# Side-chain changes in a nanobody designed against a DUF6957 protein

The target is a DUF6957 domain-containing protein from the Pseudomonadaceae, and the sequence used here may represent a single domain of it. The site spans helices, a strand and loops, and mixes aliphatic and aromatic side chains with charged and polar ones.

Target sequence: MDIREAINELLHGVGVPMLGRDMTDDEAIRHVKSLSLLKPFCAVRKWIWIDLEMPDAVRTKIISDGLQPVMIYAHSVVFDSAGRFNPGDWVRSTPLAKLSDGYLFETQNTIYVLIGQGIRKSAQLSTVIHVF

Starting nanobody (VHH, 119 residues): EVQLVESGGGLVKPGGSLRLSCAASGFTVMFNAMAWFRQAPGKEREFVSKIKATGEIEYADSVKGRFTISRDNAKNSLYLQMNSLRAEDTAVYYCARIDGGSSRPDIIWGQGTLVTVSS

Here is the predicted structure of the unmutated complex.
């Protein structure tokens, strides 16, 4: 499978349903704004939880940095507290640092608020970082 | 906190070499496009070289064949090997992280390191 086919399968292929927080967009925006903001928050819909496949040495490096080998891709930003993204923009995260309450996906620089249902799947790290 | 700290600048004669380093903290270099820019006195900051997260490399025409960008993911660092230096290479050199994981990329800059090429 070439890189274009792998990217298409990642973004549009099937995955296992996974539930985030059931909220309306307005509720999510108010919720994000009410949180203590030591880090920017980004509420997202149509997200993909990606369990990353990678060489063992790379995985060891990620874990030694206090991260987990998981990323998300979201087709639709609802709201970004730092004004970096507009509603409807897509985003790809960096690796997960901490998941809180099952829907607060914290990376080194952003907390992604996973709204509604998404999907979970596996992909090669090389495919995910090619989405650029 | 995200930091980029450049080092390795200095005074060098034309035709000489320098190796610049950029130590990154607060993020993982391998997931980002990383770049070198430079700014000569009284001029706008200009692109020098970029290495994508995938490993693909790009150079400005003015430095191609003389400069080599590289990264060390284990040390979380970016490098620029500068050979055959010329007076017009005199500038403050900046390390940059280009966050390409969105429809709106963002750039984080280091503080810069001065390179002076003079007789």
């Amino acid at each position: 499978m070439d890189i274009r086919e792998a990217i298409n399968e990642l973004l549009h292929g099937v995955g296992v349903p996974m539930l985030g927080r059931d909220m309306t967009d307005d509720e999510a925006i108010r919720h994000v704004k009410s949180l203590s903001l030591l880090k920017p928050f980004c509420a997202v819909r149509k997200w993909i939880w990606i369990d990353l496949e990678m060489p063992d040495a790379v995985r060891t490096k990620i874990i030694s940095d206090g991260l987990q080998p998981v990323m998300i891709y979201a087709h639709s930003v609802v709201f970004d507290s730092a004004g970096r993204f507009n509603p409807g923009d897509w985003v790809r995260s960096t690796p997960l640092a901490k998941l809180s309450d099952g829907y607060l996906f914290e990376t080194q620089n952003t907390i992604y608020v996973l709204i509604g249902q998404g999907i979970r799947k596996s992909a090669q790290l090389s495919t995910v970082i090619h989405v650029f | 906190e995200v930091q980029l700290v450049e080092s390795g600048g200095g005074l060098v004669k034309p035709g000489g070499s320098l190796r610049l380093s950029c130590a990154a903290s607060g993020f993982t270099v391998m997931f980002n496009a990383m770049a070198w820019f430079r700014q000569a006195p009284g001029k706008e900051r200009e692109f020098v070289s970029k290495i994508k997260a995938t490993g693909e490399i790009e150079y400005a025409d003015s430095v191609k064949g003389r400069f080599t960008i590289s990264r060390d993911n284990a040390k979380n660092s970016l490098y620029l090997q500068m050979n055959s230096l010329r007076a017009e290479d005199t500038a403050v050199y900046y390390c940059a992280r280009i966050d390409g994981g969105s429809s709106r990329p963002d750039i984080i800059w280091g503080q810069g390191t001065l390179v002076t090429v003079s007789s």

Residues are numbered sequentially along each chain, not by an antibody scheme. All structures and effects on binding are computed rather than measured. Each round is compared with the parent sequence, meaning the best design up to that point. The first parent is the starting nanobody, which cannot be placed reliably on the target.

## Round 1: F31→Y, A53→D and R97→Q

Changing one residue in each of the binder's CDRs, with F31→Y, A53→D and R97→Q, is predicted to weaken binding. The changes add a hydroxyl, introduce a negative charge and remove a positive one. Neither design has a dependable pose, so contacts cannot explain the loss, and the starting sequence remains the parent.

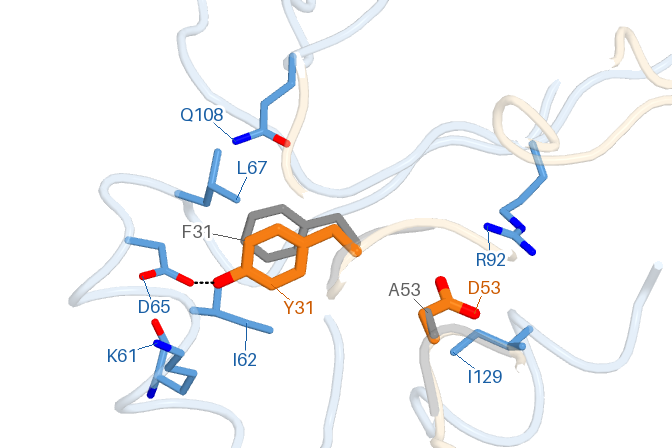
F31→Y and A53→D near target I62, D65 and I129, with the old binder laid onto the new pose, old side chains in gray, new ones in orange and target residues in blue. Each close-up shows one of several predicted models, with close polar atoms joined by dashes; only those that persist from model to model count as bonds in the text.

## Round 2: A33→Y, G100→M and R104→Y

With A33→Y in CDR1 and G100→M and R104→Y in CDR3, predicted binding is weaker. All three install bulky, uncharged side chains, but the binder's position is still too uncertain to identify a cause. The changes are dropped.

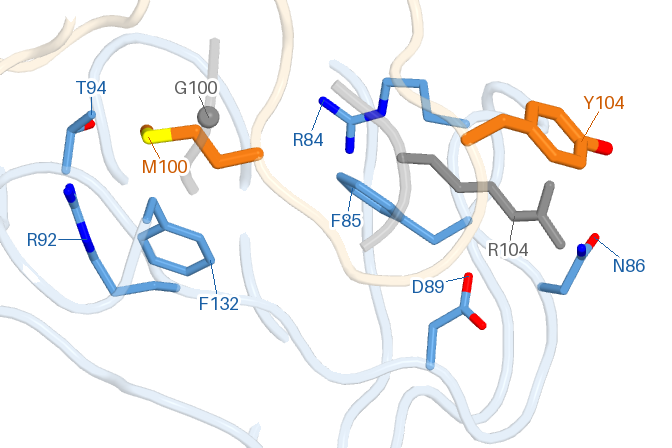
R104→Y and G100→M with target R84, F85, D89, R92 and F132.

## Round 3: G101→L

A binder carrying only G101→L, in CDR3, is predicted to bind worse. Glycine permits backbone conformations that leucine disfavors, so the loop may need that freedom here, although there is no reliable complex to confirm it. G101 stays.

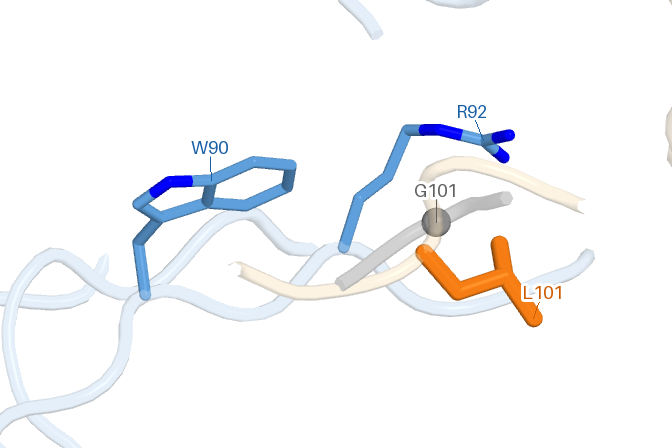
G101→L beside target W90 and R92.

## Round 4: S103→P

The CDR3 change S103→P is predicted to strengthen binding. The nanobody now takes up a credible pose, with P103 resting against target D89 and W90. Proline restricts the backbone and offers a nonpolar ring that suits tryptophan, so it plausibly both shapes the loop and adds packing. This variant becomes the parent sequence.

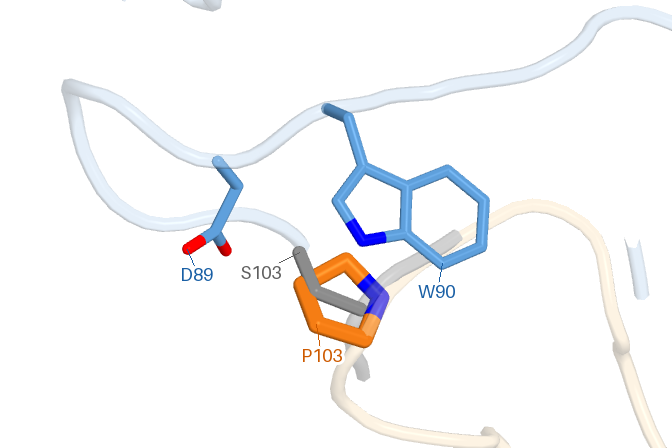
S103→P beside target D89 and W90.

## Round 5: F31→L, S102→I and R104→S

Predicted binding is much weaker after F31→L, S102→I and R104→S. In the parent sequence, F31 sits against a hydrophobic patch of target I62, M71, P95 and L125. Binder S102 contacts target F85, while R104 hydrogen-bonds to target N86 and the backbone of R84.

The variant has no dependable pose and is discarded. Leucine may fill the patch less well, and serine lacks arginine's reach, but their effects cannot be separated.

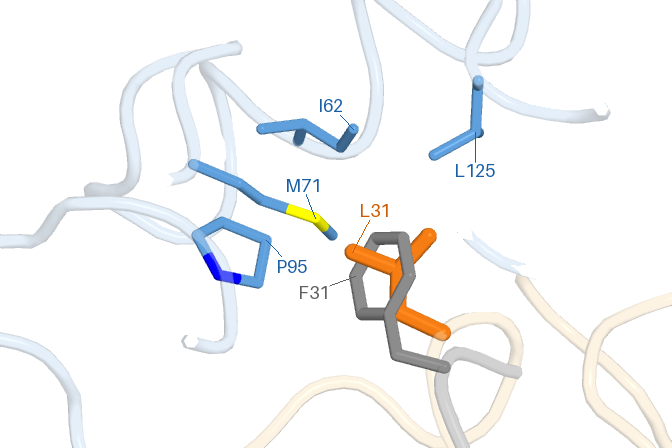
F31→L among target I62, M71, P95 and L125.

## Round 6: T54→D, G100→D and R104→E

Together, T54→D, G100→D and R104→E are predicted to weaken binding greatly. The parent's T54 lies against target I129 and H130, and its G100 grazes target W90 and F132. Carboxylates are probably costly to bury beside these largely nonpolar groups, and glutamate cannot donate the hydrogen bonds that R104 makes. The binder's placement becomes uncertain, and the parent is kept.

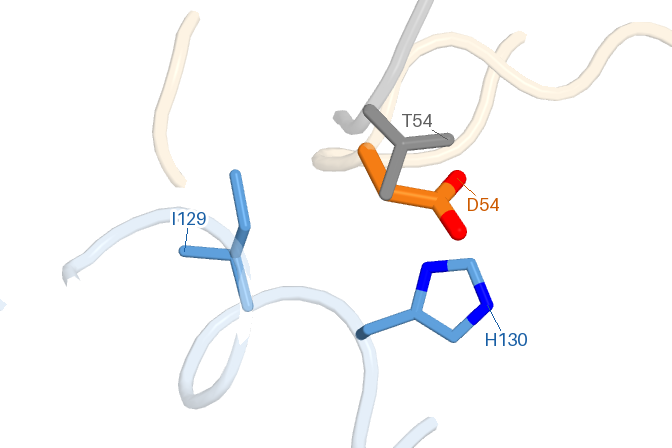
T54→D beside target I129 and H130.

## Round 7: T54→N, G101→I and P103→N

The variant with T54→N, G101→I and P103→N is predicted to bind worse. In the parent sequence, G101 forms a backbone-to-backbone hydrogen bond with target R92. A branched isoleucine could distort that geometry, consistent with the earlier leucine result, while the asparagines replace residues that supply packing. No reliable pose remains to distinguish these possibilities, and none of the changes is retained.

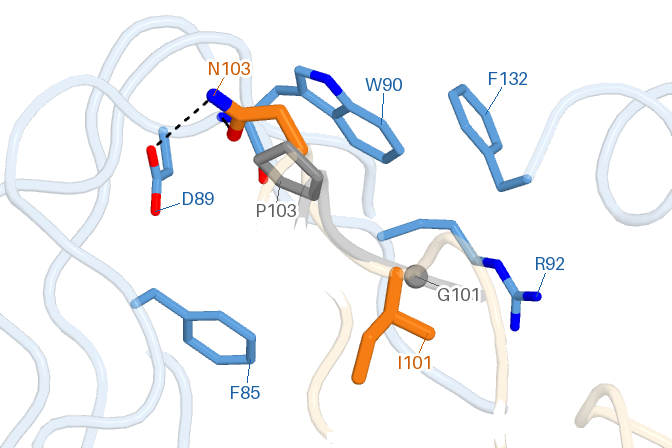
G101→I and P103→N with target D89, W90 and R92.

## Round 8: D99→A, S102→F and P103→Y

Combining D99→A, S102→F and P103→Y in CDR3 makes predicted binding far weaker. Binder D99 has no persistent target contact to lose, whereas S102 and P103 lie along target F85, D89 and W90. Two large rings may crowd this surface, and losing proline may loosen the loop. The variant cannot be positioned with confidence and is set aside.

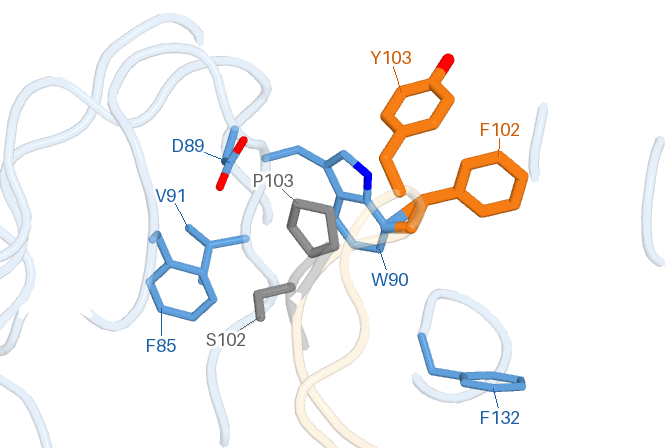
P103→Y and S102→F with target F85, D89 and W90.

## Round 9: S102→G

On its own, S102→G is predicted to weaken binding. It removes the side chain at the position that meets target F85, and the pose becomes uncertain. Lost packing or added flexibility could be responsible, at least in this version of the loop. The parent sequence is unchanged.

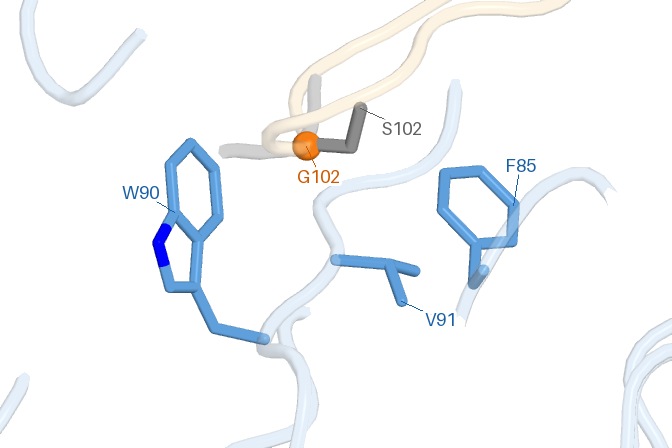
S102→G with target F85, W90 and V91.

## Round 10: A53→P, G100→L and S102→G

When A53→P and G100→L accompany S102→G, the binder is predicted to bind far better. The contacts do little to explain so large a gain. P53 lies against target I129 as alanine did, L100 only brushes target W90, R92 and F132, and G102 makes glancing contact with target F85 and W90.

Since S102→G alone is unfavorable, the benefit presumably depends on one or both of its companions, perhaps through restricted loop motion. All three changes enter the parent sequence.

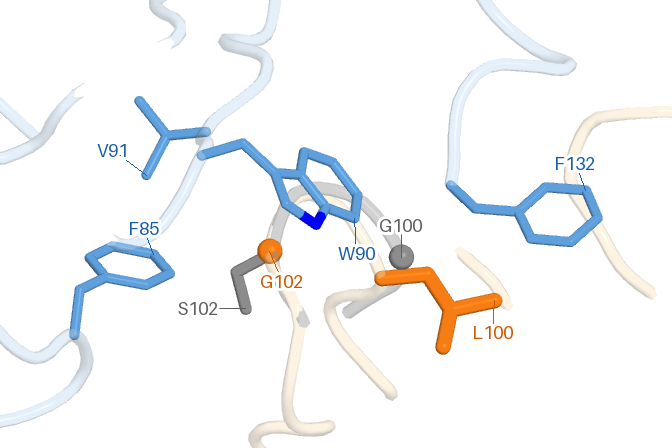
G100→L and S102→G with target F85, W90, V91 and F132.

## Round 11: F31→Y

Made alone, F31→Y is predicted to weaken binding sharply. Tyrosine keeps the contacts with target I62 and P95 but loses those with M71 and L125. The likely reason is that its hydroxyl is poorly accommodated in the hydrophobic patch and displaces the ring. A hydrogen bond gained between binder R104 and the backbone of target R84 does not compensate, and F31 is retained.

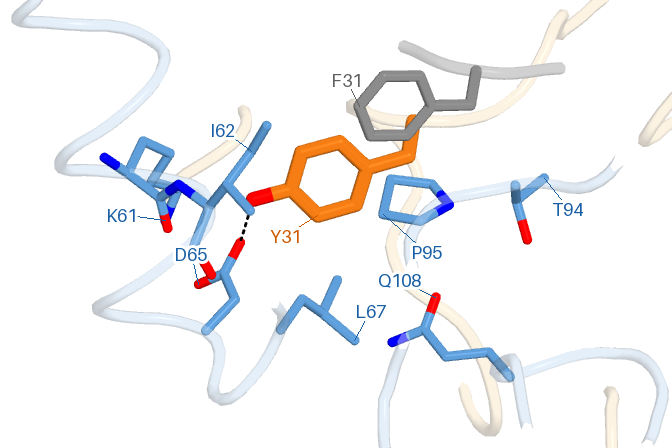
F31→Y with target I62, D65, L67 and P95.

## Round 12: F27→Q, R97→K and D106→E

Predicted binding is stronger with F27→Q, R97→K and D106→E. Where F27 only skims target Q108 and N109, Q27 settles against Q108, and E106 makes fuller contact with target R84 than aspartate did. K97 loses arginine's hydrogen bond to target N109, while binder T28 gains one to target D65.

An amide may suit this polar edge better than a phenyl ring, and the longer acid may reach R84 more easily. No single change can be credited, and all three are carried forward.

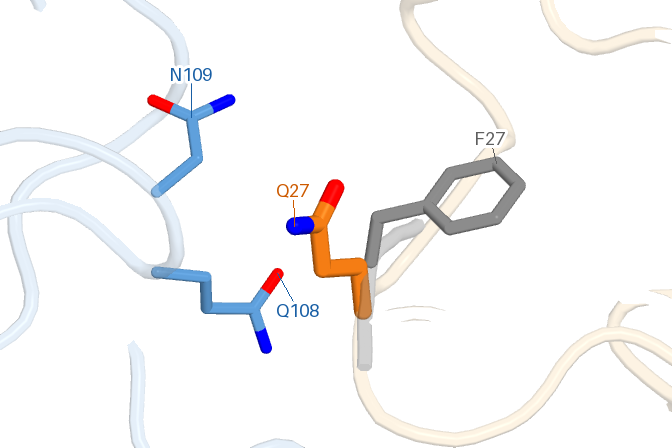
F27→Q beside target Q108 and N109.

## Round 13: Q27→F, T28→N and P53→A

The set Q27→F, T28→N and P53→A gives a binder that is predicted to bind worse. F27 returns to marginal contact with target Q108 and N109. N28 keeps the hydrogen bond to target D65 but lacks the one from T28's backbone to Q108.

Closer packing of A53 against target I129 and a new backbone hydrogen bond from binder G26 to target N109 do not rescue the variant. The looser hold on Q108 may explain the loss, and the parent stands.

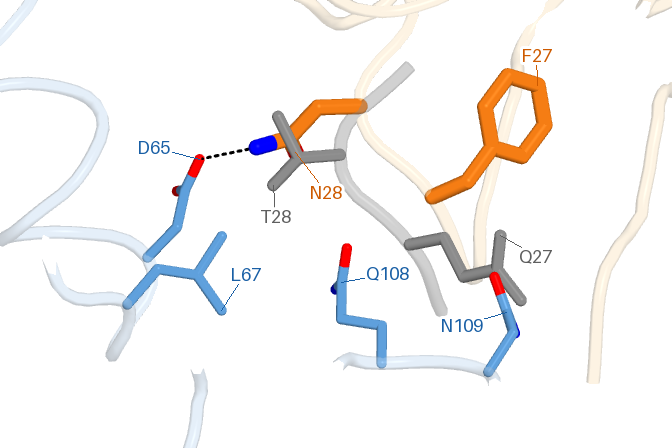
T28→N and Q27→F with target D65, L67, Q108 and N109.

## Round 14: P53→A, G102→S and E106→T

After P53→A, G102→S and E106→T, predicted binding is about the same. A53 and S102 sit more closely against target I129 and F85, respectively, and T106 preserves the contact with target R84. Binder R104 gains packing with target F85 and a hydrogen bond to N86.

These positions appear to tolerate some variation. The result also points indirectly to L100 as a contributor in round 10, although offsetting effects cannot be excluded. The parent sequence is kept.

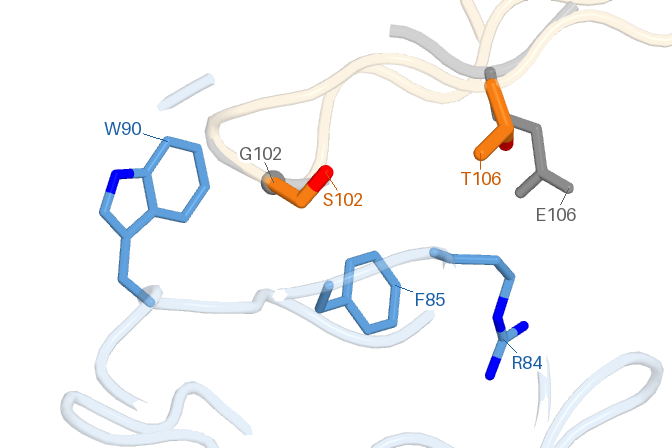
G102→S and E106→T with target R84, F85 and W90.

## Round 15: N32→Y

The CDR1 change N32→Y leaves predicted binding essentially unchanged. N32 has no consistent partner, whereas Y32 contacts target T94 and hydrogen-bonds to target N109. The backbone of binder N73 also gains a hydrogen bond to target K61. The added contacts bring no evident advantage, and the change is not adopted.

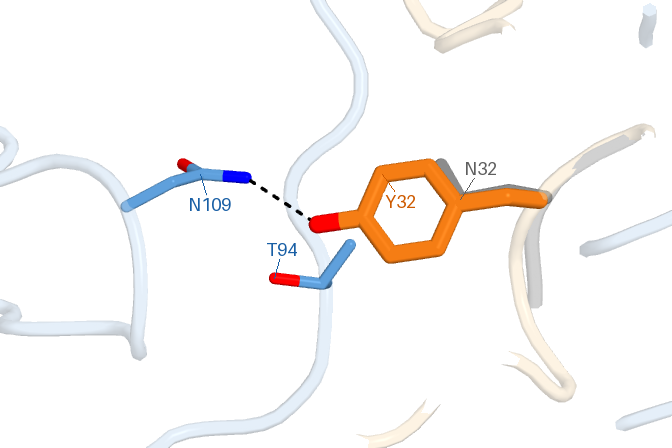
N32→Y beside target T94 and N109.

## The design with F27→Q, A53→P, R97→K, G100→L, S102→G, S103→P and D106→E

The best design is the round 12 variant, which includes the changes from rounds 4 and 10. It is predicted to bind far better than the starting nanobody, with moderate confidence in the modelled interface.

Final sequence: EVQLVESGGGLVKPGGSLRLSCAASGQTVMFNAMAWFRQAPGKEREFVSKIKPTGEIEYADSVKGRFTISRDNAKNSLYLQMNSLRAEDTAVYYCAKIDLGGPRPEIIWGQGTLVTVSS

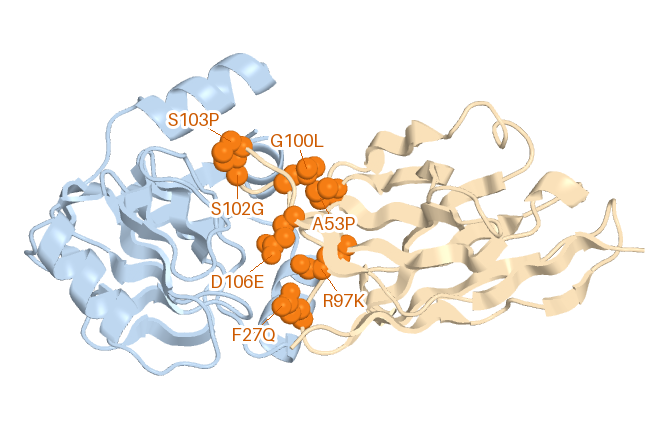
The final complex, with the target in pale blue, the binder in pale orange and side chains that differ from the start as orange spheres.

In CDR1, the predictions favor phenylalanine at position 31 for the hydrophobic patch of target I62, M71, P95 and L125, with binder M30 nearby against target V58. Polar residues suit the adjoining edge, where Q27 and T28 engage target Q108 and D65. In CDR2, T54 supplies packing against target I129 and H130.

In CDR3, they favor glycine at 101, whose backbone pairs with target R92, and proline at 103 against target D89 and W90. R104 adds a salt bridge to target D89 and a hydrogen bond to the backbone of R84, a residue that binder E106 also contacts. Leucine at 100 is supported only in combination, while positions 53, 102 and 106 seem to allow some choice, depending on the surrounding sequence.

The predictions most directly disfavor tyrosine at 31 and leucine at 101. On the weaker evidence of combined changes, they also argue against bulky residues at 102, acids at 54 and 100, and replacing P103 or R104.